Biochemist: The target is a copper chaperone from Paenibacillus.

Target sequence: MNDIKVSVGNLCACKEAAIRNAFAGRGALAAINVQEGMIYISYDSRLIYFVEMLEMIEEQGCSVKKLIK

Starting nanobody: QVQLVETGGGLVQPGGSLKLSCAASGSLSGLLGMGWYRQAPGKQRELVATMLSEDDALSEDSVKGRFTISRDNAKNTVYLQMNSLKPEDTAVYYCNAIISRGRIKQYWGQGTQVTVSS

Modelled complex:
Amino acid sequence: MNDIKVSVGNLCACKEAAIRNAFAGRGALAAINVQEGMIYISYDSRLIYFVEMLEMIEEQGCSVKKLIK
Amino acid sequence: QVQLVETGGGLVQPGGSLKLSCAASGSLSGLLGMGWYRQAPGKQRELVATMLSEDDALSEDSVKGRFTISRDNAKNTVYLQMNSLKPEDTAVYYCNAIISRGRIKQYWGQGTQVTVSS
């Protein structure tokens, strides 16, 4: 399991469940902090690539600003 | 559009070193990550190492301590210094950039062969 932080825009409490469910469907865990504009992801790099995780976030209406270790 | 050009691949004996370069042309505005993936015959493409935002580097455990990624922002170039090479490192190495400009886009180089064989 690997961990990464994603700094995002347009994040609100209204999107938290959809984001968690999308990542859970790929065997990943997303912890969302709306006040920070951050999504903390634990994932298996054999199961999902970076670009797929970022696309899942964009599909929920968020914009991706940075990838942080 | 972004084009990525890899150089530095080749044939090397076990224990040897190679340095890969990937030069980007075009704008890197919105860059989220730029680095290296590899694909060996019969295997899936896997992350090797990438430079993320704020000069953070991420690498797979199998190459930690042996491979070092670095970036020259003035040349829009990333490097992969590969030391203590093993036959298991034999693969095509691909440069990759992930850029956000409204939508996430992914760019790949053509790949460079690294062969580690005695």

Structural biologist: All the structures and changes in binding here are computed predictions, with no measurement to confirm them.

Biochemist: The first trial changes the binder's Asp56 to Gln. What happens?

Structural biologist: Asp56, in CDR2, rests against target Lys69 and hydrogen-bonds to its backbone. The modelled interface improves, making this variant the running best. Gln56 keeps the packing without the hydrogen bond, while binder Leu58 reaches target Lys69 and binder Ile104 reaches target Glu55. The benefit may come from these adjustments elsewhere.

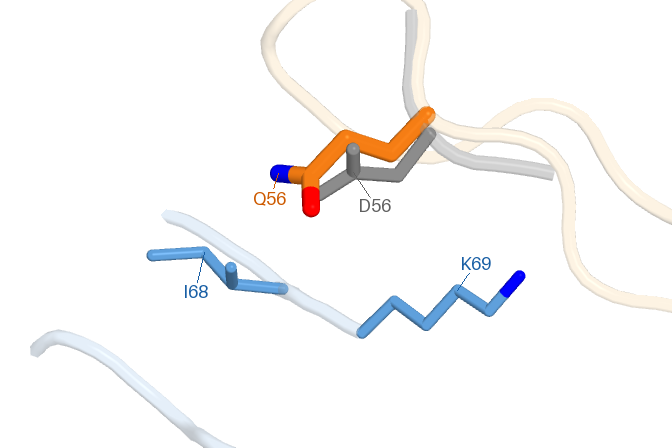
Asp56 to Gln, with the old side chain gray, the new one orange, and target Ile68 and Lys69 blue. Dashes in these pictures mark polar contacts in a single prediction; the text follows the consensus of the predictions, so the two can differ.

Biochemist: What about Ser53 to Ala, Gln56 to Thr and Leu58 to Met, all in CDR2?

Structural biologist: Ser53 touches target Lys66 and hydrogen-bonds to the backbone of target Leu67. Gln56 and Leu58 both meet target Lys69, and Leu58 also meets target Phe50. The combination is predicted to be harmless but no better, so it is not kept. Met58 adds target Ile4 and Thr56 bonds to the target backbone, but the serine's side-chain bond goes, as does binder Glu54's salt bridge to target Lys66. Gains and losses may cancel.

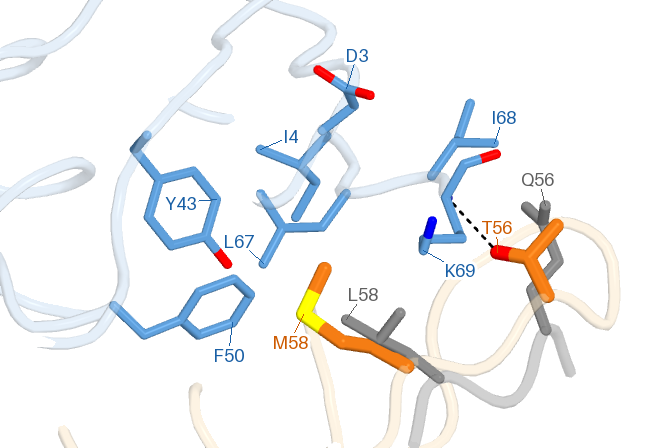
Leu58 to Met and Gln56 to Thr, near target Ile4, Phe50 and Lys69.

Biochemist: And Met34 to Trp together with Gln56 to Asp?

Structural biologist: Met34, in CDR1, has no stable target contact, while Gln56 lies against target Lys69. The pair is computed to be strongly unfavorable. Asp56 still meets that lysine and Trp34 stays off the target, but binder Arg45 and Leu58 lose target Tyr49 and Phe50, respectively. The bulky tryptophan may disturb the nanobody's core, though the trial also undoes the earlier helpful mutation.

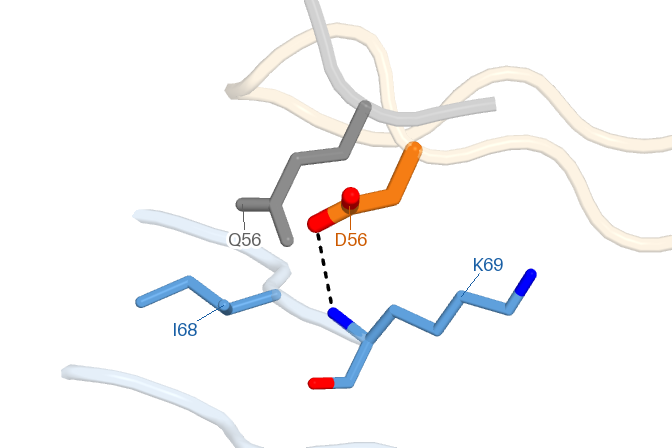
Gln56 to Asp, beside target Ile68 and Lys69.

Biochemist: How does Leu58 to Met fare alongside Ser100 to Thr?

Structural biologist: Leu58 contacts target Phe50 and Lys69, and Ser100, in CDR3, only grazes target Glu58 and Val64. The predicted effect is positive, and both mutations join the running best. Met58 lies against target Ile4 and Phe50, binder Thr50 also meets that ring, and Thr100 remains marginal. Flexible methionine plausibly suits this hydrophobic patch, but neither mutation can be credited separately.

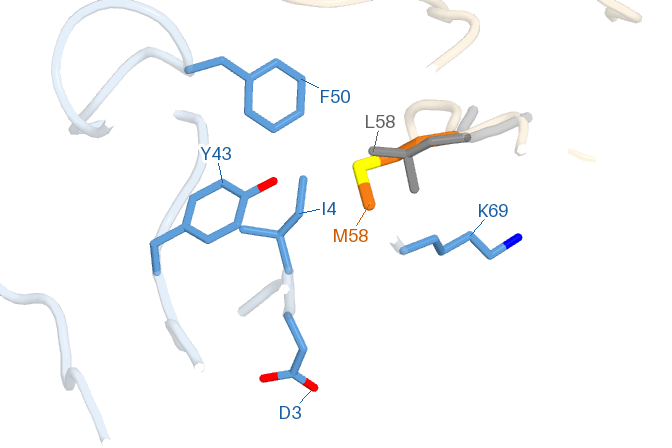
Leu58 to Met, among target Ile4, Tyr43, Phe50 and Lys69.

Biochemist: What does Ser29 to Phe do?

Structural biologist: Ser29 is in CDR1 and makes no lasting contact with the target. The modelled interface is essentially unchanged, so serine stays. The phenylalanine finds no partner either, presumably because it is too far away.

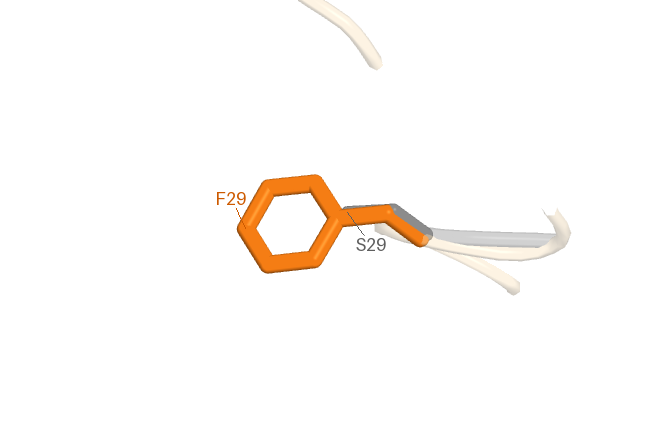
Ser29 to Phe, with no target residue close enough to draw.

Biochemist: Staying in CDR1, what about Leu32 to Gln?

Structural biologist: Leu32 sits against Val64 and Lys66 on a target strand. By the model, the variant is far less likely to bind. Gln32 hydrogen-bonds to the backbone of target Lys65 and Leu67 but leaves the valine, and binder Ser53 loses its hold on that strand. New polar bonds apparently cannot replace the leucine's hydrophobic fit.

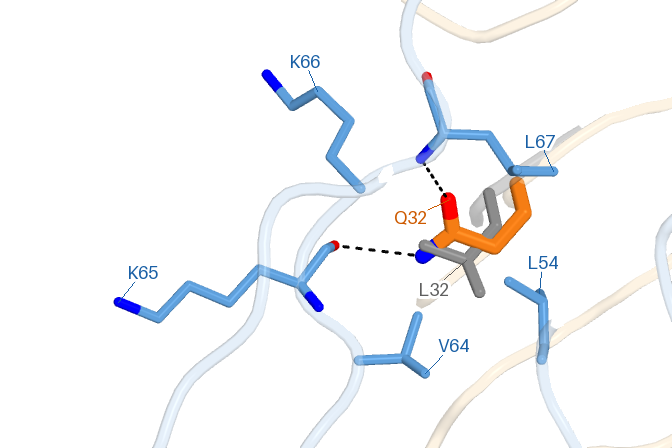
Leu32 to Gln, beside target Val64, Lys65, Lys66 and Leu67.

Biochemist: And Thr100 to Trp?

Structural biologist: Thr100 only brushes target Glu58 and Val64. This mutation is predicted to be very harmful. The binder can no longer be placed reliably, so I cannot describe new contacts. There may be room here for serine or threonine but not for a large indole ring.

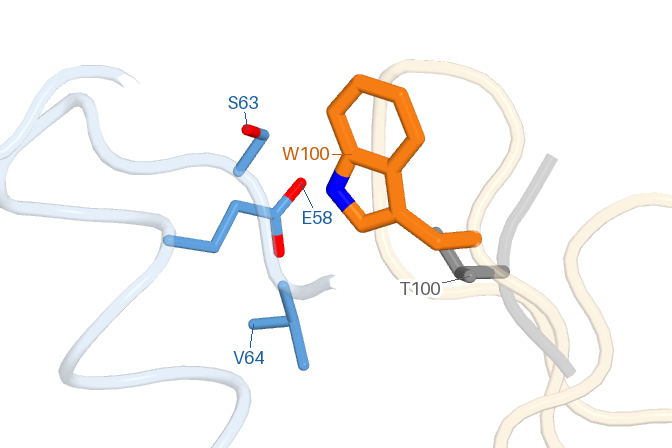
Thr100 to Trp, with target Glu58, Ser63 and Val64.

Biochemist: What happens with Gly33 to Leu?

Structural biologist: Gly33, in CDR1, has no side chain and no regular target contact. The change is computed to be favorable and enters the running best. Leu33 reaches target Phe50, as does binder Ile98, and binder Tyr37 meets target Tyr49. The leucine probably fills a gap beside the phenylalanine, burying more nonpolar surface.

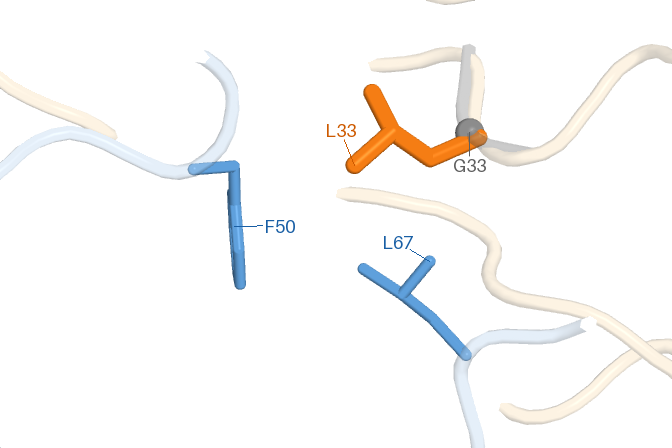
Gly33 to Leu, next to target Phe50 and Leu67.

Biochemist: How about Lys105 to Leu, in CDR3?

Structural biologist: Lys105 has no consistent partner on the target. The predicted effect is neutral, and the running best stands. Binder Met58 gains contact with target Ile4, but Leu105 itself stays out of the interface, which probably explains the indifference.

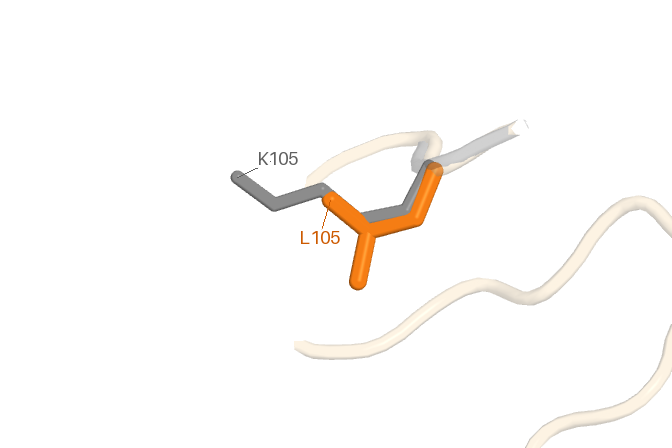
Lys105 to Leu, with no target residue near enough to show.

Biochemist: What does Leu52 to Tyr do in CDR2?

Structural biologist: Leu52 nestles among target Ile4, Leu67, Ile68 and Lys69. The modelled interface deteriorates. Tyr52 gains target Phe50 but gives up target Leu67 and Ile68, and binder Ser53 and Ala57 lose backbone hydrogen bonds to the target. The ring's polar hydroxyl may be hard to accommodate in this largely hydrophobic site.

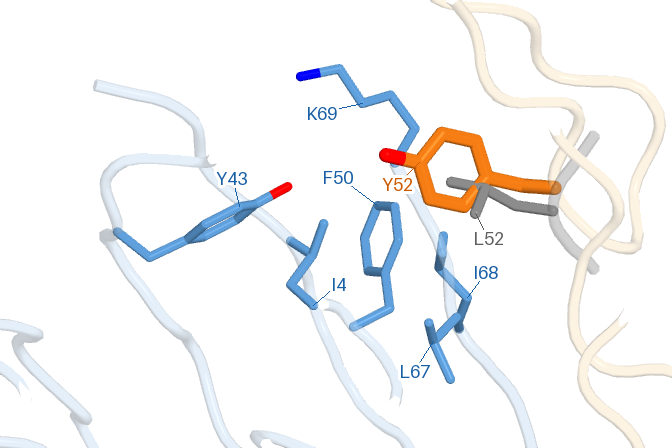
Leu52 to Tyr, among target Ile4, Phe50, Leu67, Ile68 and Lys69.

Biochemist: Suppose Leu32 to Phe, Leu33 to Tyr and Ser53 to Leu come together?

Structural biologist: Leu32 touches target Val64 and Leu67, Leu33 touches target Phe50, and Ser53 meets target Lys66 while bonding to the adjoining backbone. The predicted effect is strongly negative. No trustworthy arrangement of the complex emerges. Enlarging all three side chains may overcrowd the target strand, but this trial cannot apportion the blame.

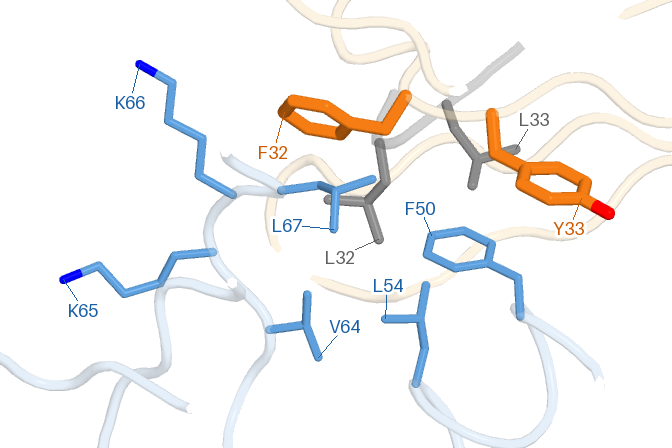
Leu32 to Phe and Leu33 to Tyr, with target Phe50, Val64 and Leu67.

Biochemist: And in CDR3, Arg103 to Phe, Ile104 to Ala and Gln106 to Asn?

Structural biologist: Arg103 skims target Glu58, Ile104 covers target Leu54, Glu55, Glu58 and Val64, and Gln106 meets target Val51. The model makes this variant less likely to bind. Phe103 and Asn106 behave much like their predecessors, but Ala104 keeps only target Leu54 and a backbone hydrogen bond to target Glu58. Reduced packing along the target helix is a plausible cause, although the alanine is not tested alone.

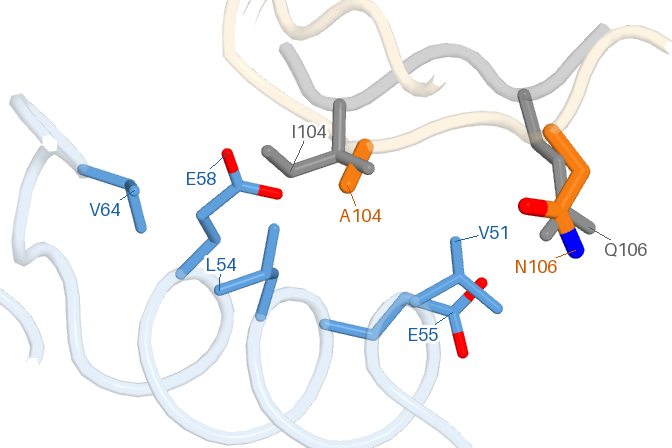
Ile104 to Ala and Gln106 to Asn, by target Val51, Leu54, Glu55 and Glu58.

Biochemist: What about Leu32 to Met?

Structural biologist: In the running best, Leu32 leans on target Val64 and Leu67. The swap is computed to be highly unfavorable. Met32 keeps both and adds target Lys65 and Lys66, while binder Ile104 loses target Val64 and its bond to target Glu58. Those contacts do not readily explain so large a drop. Taken with the glutamine result, it suggests that leucine's branched shape matters as well as its hydrophobicity.

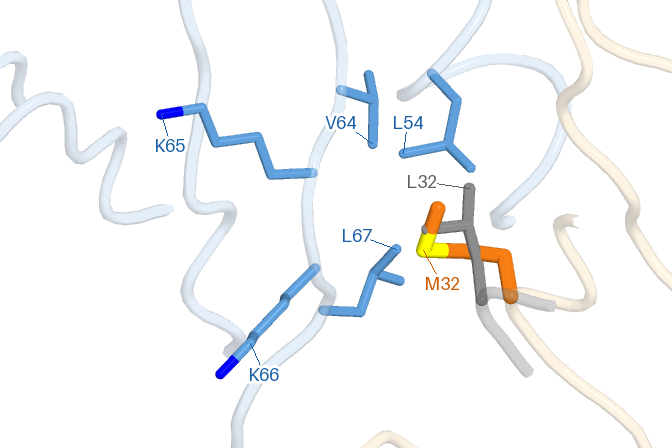
Leu32 to Met, alongside target Val64, Lys65, Lys66 and Leu67.

Biochemist: How does Ile104 to Leu fare?

Structural biologist: Ile104 spans target Leu54, Glu55, Glu58 and Val64, with its backbone bonded to Glu58. The mutation is predicted to be harmless, with no gain to carry forward. Leu104 keeps the helix packing but loses the valine and the hydrogen bond, which suggests that covering the helix is the more important job.

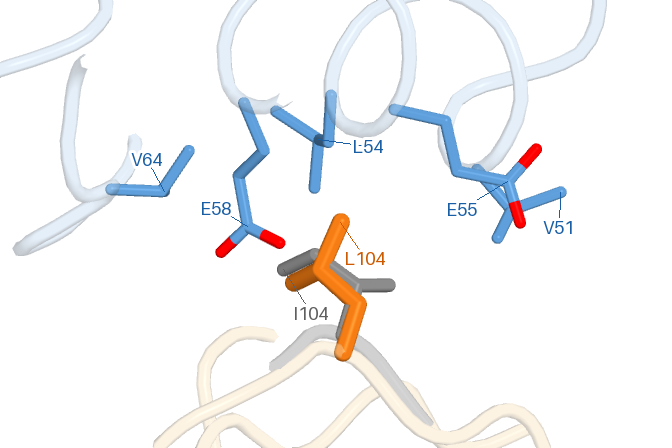
Ile104 to Leu, with target Leu54, Glu55, Glu58 and Val64.

Biochemist: And Leu33 to Tyr on its own?

Structural biologist: Leu33 rests on target Phe50. With tyrosine, the modelled interface deteriorates sharply. Tyr33 retains that contact and adds target Leu67, so lost packing at this position is not the explanation. The space may suit leucine but be too tight or too nonpolar for a phenol ring.

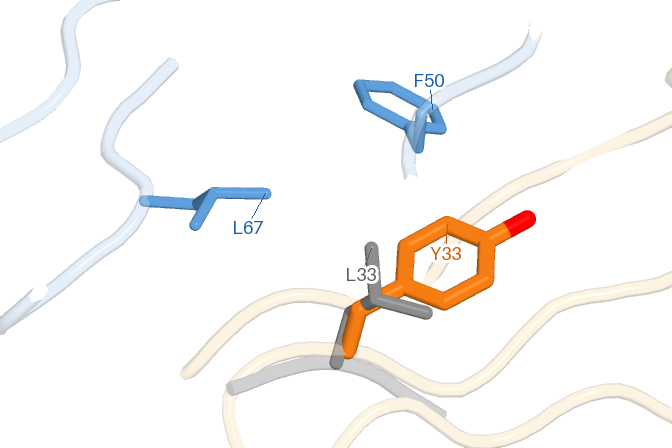
Leu33 to Tyr, beside target Phe50 and Leu67.

Biochemist: What comes of Leu33 to Glu, Leu52 to Lys and Thr100 to Trp?

Structural biologist: Leu33 contacts target Phe50, Leu52 contacts target Ile4 and Leu67 through Lys69, and Thr100 scarcely reaches target Glu58 and Val64. This variant is much less likely to bind, by the model, and its position on the target is uncertain. Charges in hydrophobic sites are probably costly, but Trp100 alone is already predicted to be very harmful.

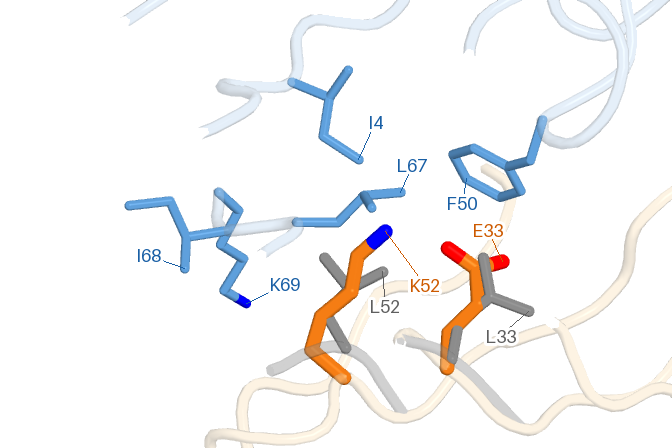
Leu52 to Lys and Leu33 to Glu, overlaid on the earlier design's pose, with target Ile4, Phe50 and Leu67.

Biochemist: What about Leu52 to Phe?

Structural biologist: The leucine's partners are again target Ile4, Leu67, Ile68 and Lys69. The change is computed to be neutral, so Leu52 stays. Phe52 trades target Ile68 for Phe50, and binder Ser53 loses its hydrogen bonds to target Leu67. Since a ring is tolerated, tyrosine's difficulty probably lies in its hydroxyl.

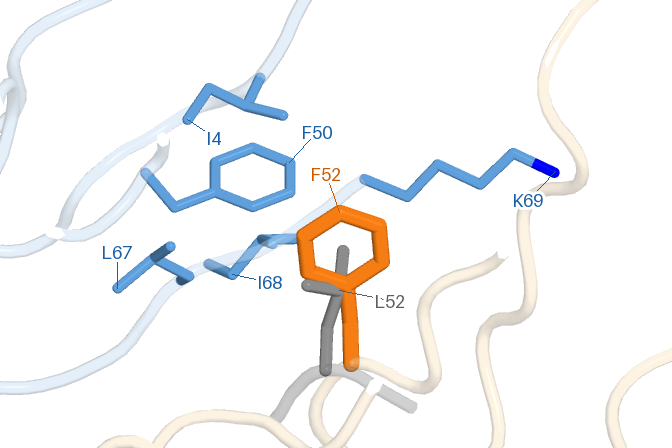
Leu52 to Phe, among target Ile4, Phe50, Leu67, Ile68 and Lys69.

Biochemist: And Glu54 to Gln, Ile98 to Val and Ile104 to Arg?

Structural biologist: Binder Glu54, in CDR2, forms a salt bridge with target Lys66. In CDR3, Ile98 touches target Phe50, Val51 and Leu54, and Ile104 covers the target helix and Val64. The set is predicted to be severely harmful. Gln54 hardly reaches the lysine, Val98 keeps only target Val51, and Arg104 leaves the interface, with binder Lys105 pairing with target Glu58 instead. CDR3 seems to shift as it loses hydrophobic packing, though no single mutation is isolated.

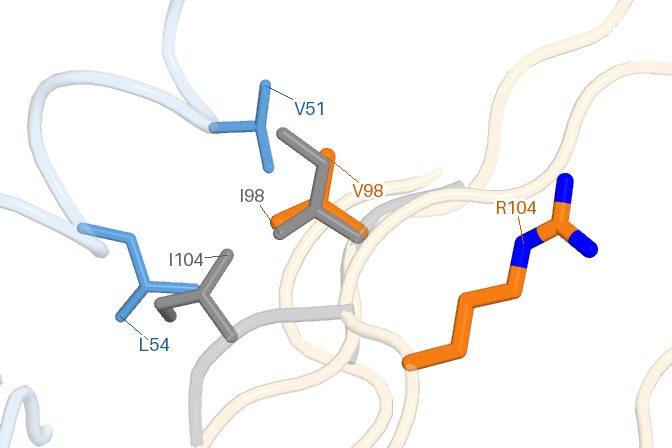
Ile104 to Arg and Ile98 to Val, with the old binder overlaid on the new pose near target Val51 and Leu54.

Biochemist: How about Glu54 to Asp, Gln56 to Thr and Lys105 to Leu?

Structural biologist: Binder Glu54 pairs with target Lys66, Gln56 touches target Ile68 and bonds to the backbone of target Lys69, and Lys105 has no stable partner. Together the mutations are predicted to be helpful, giving a new running best. Asp54 and Thr56 rest against target Lys66 and Lys69, respectively, without those polar bonds, and Leu105 stays clear. Binder Met58 takes over target Ile4 from binder Leu52. The contacts do not explain the gain, and Leu105 alone is neutral.

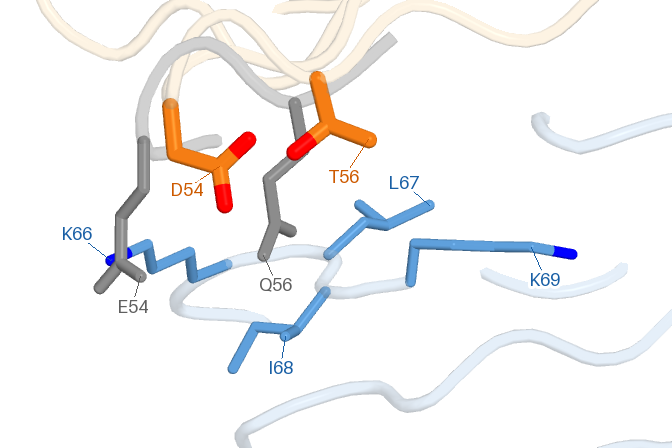
Gln56 to Thr and Glu54 to Asp, along target Lys66, Leu67, Ile68 and Lys69.

Biochemist: Which design is best overall?

Structural biologist: That one. Relative to the start, it carries Gly33 to Leu, Glu54 to Asp, Asp56 to Thr, Leu58 to Met, Ser100 to Thr and Lys105 to Leu. By the model it is far more likely to bind than the starting nanobody, and its interface is predicted with confidence.

Final sequence: QVQLVETGGGLVQPGGSLKLSCAASGSLSGLLLMGWYRQAPGKQRELVATMLSDDTAMSEDSVKGRFTISRDNAKNTVYLQMNSLKPEDTAVYYCNAIITRGRILQYWGQGTQVTVSS

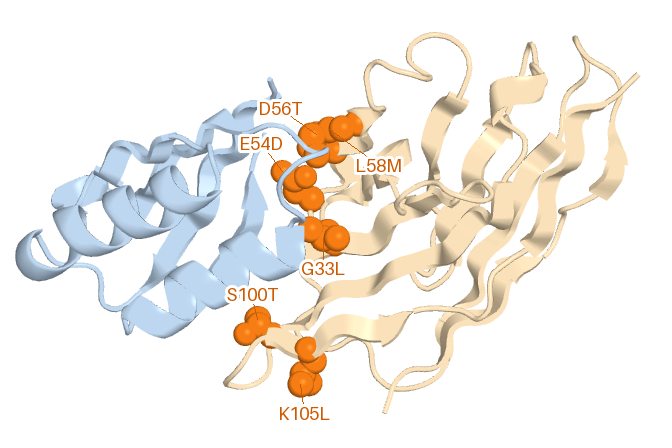
The whole final complex, with the target pale blue, the binder pale orange and side chains that differ from the start as orange spheres.

Biochemist: So what does this target want from a binder?

Structural biologist: The predictions favor closely fitted hydrophobic side chains. Target Phe50 is central, surrounded by binder Leu33, Leu47, Thr50 and Ile98. Along the target stretch from Val64 to Lys69, they favor leucine at binder position 32 and leucine or phenylalanine at 52, with binder Met58 reaching nearby target Ile4. Against the target helix at Leu54, Glu55 and Glu58, they favor isoleucine or leucine at binder position 104. Short polar residues at binder positions 54 and 56 are compatible with the target's lysines, and a salt bridge there appears optional.

On the binder, the predictions argue against glutamine or methionine at 32, tyrosine at 33 or 52, and tryptophan at 100. With less certainty, because the mutations come in groups, they also disfavor tryptophan at 34, charges at 33, 52 or 104, and smaller side chains at 98 or 104. Overall, they favor a good nonpolar fit over simply adding contacts or hydrogen bonds.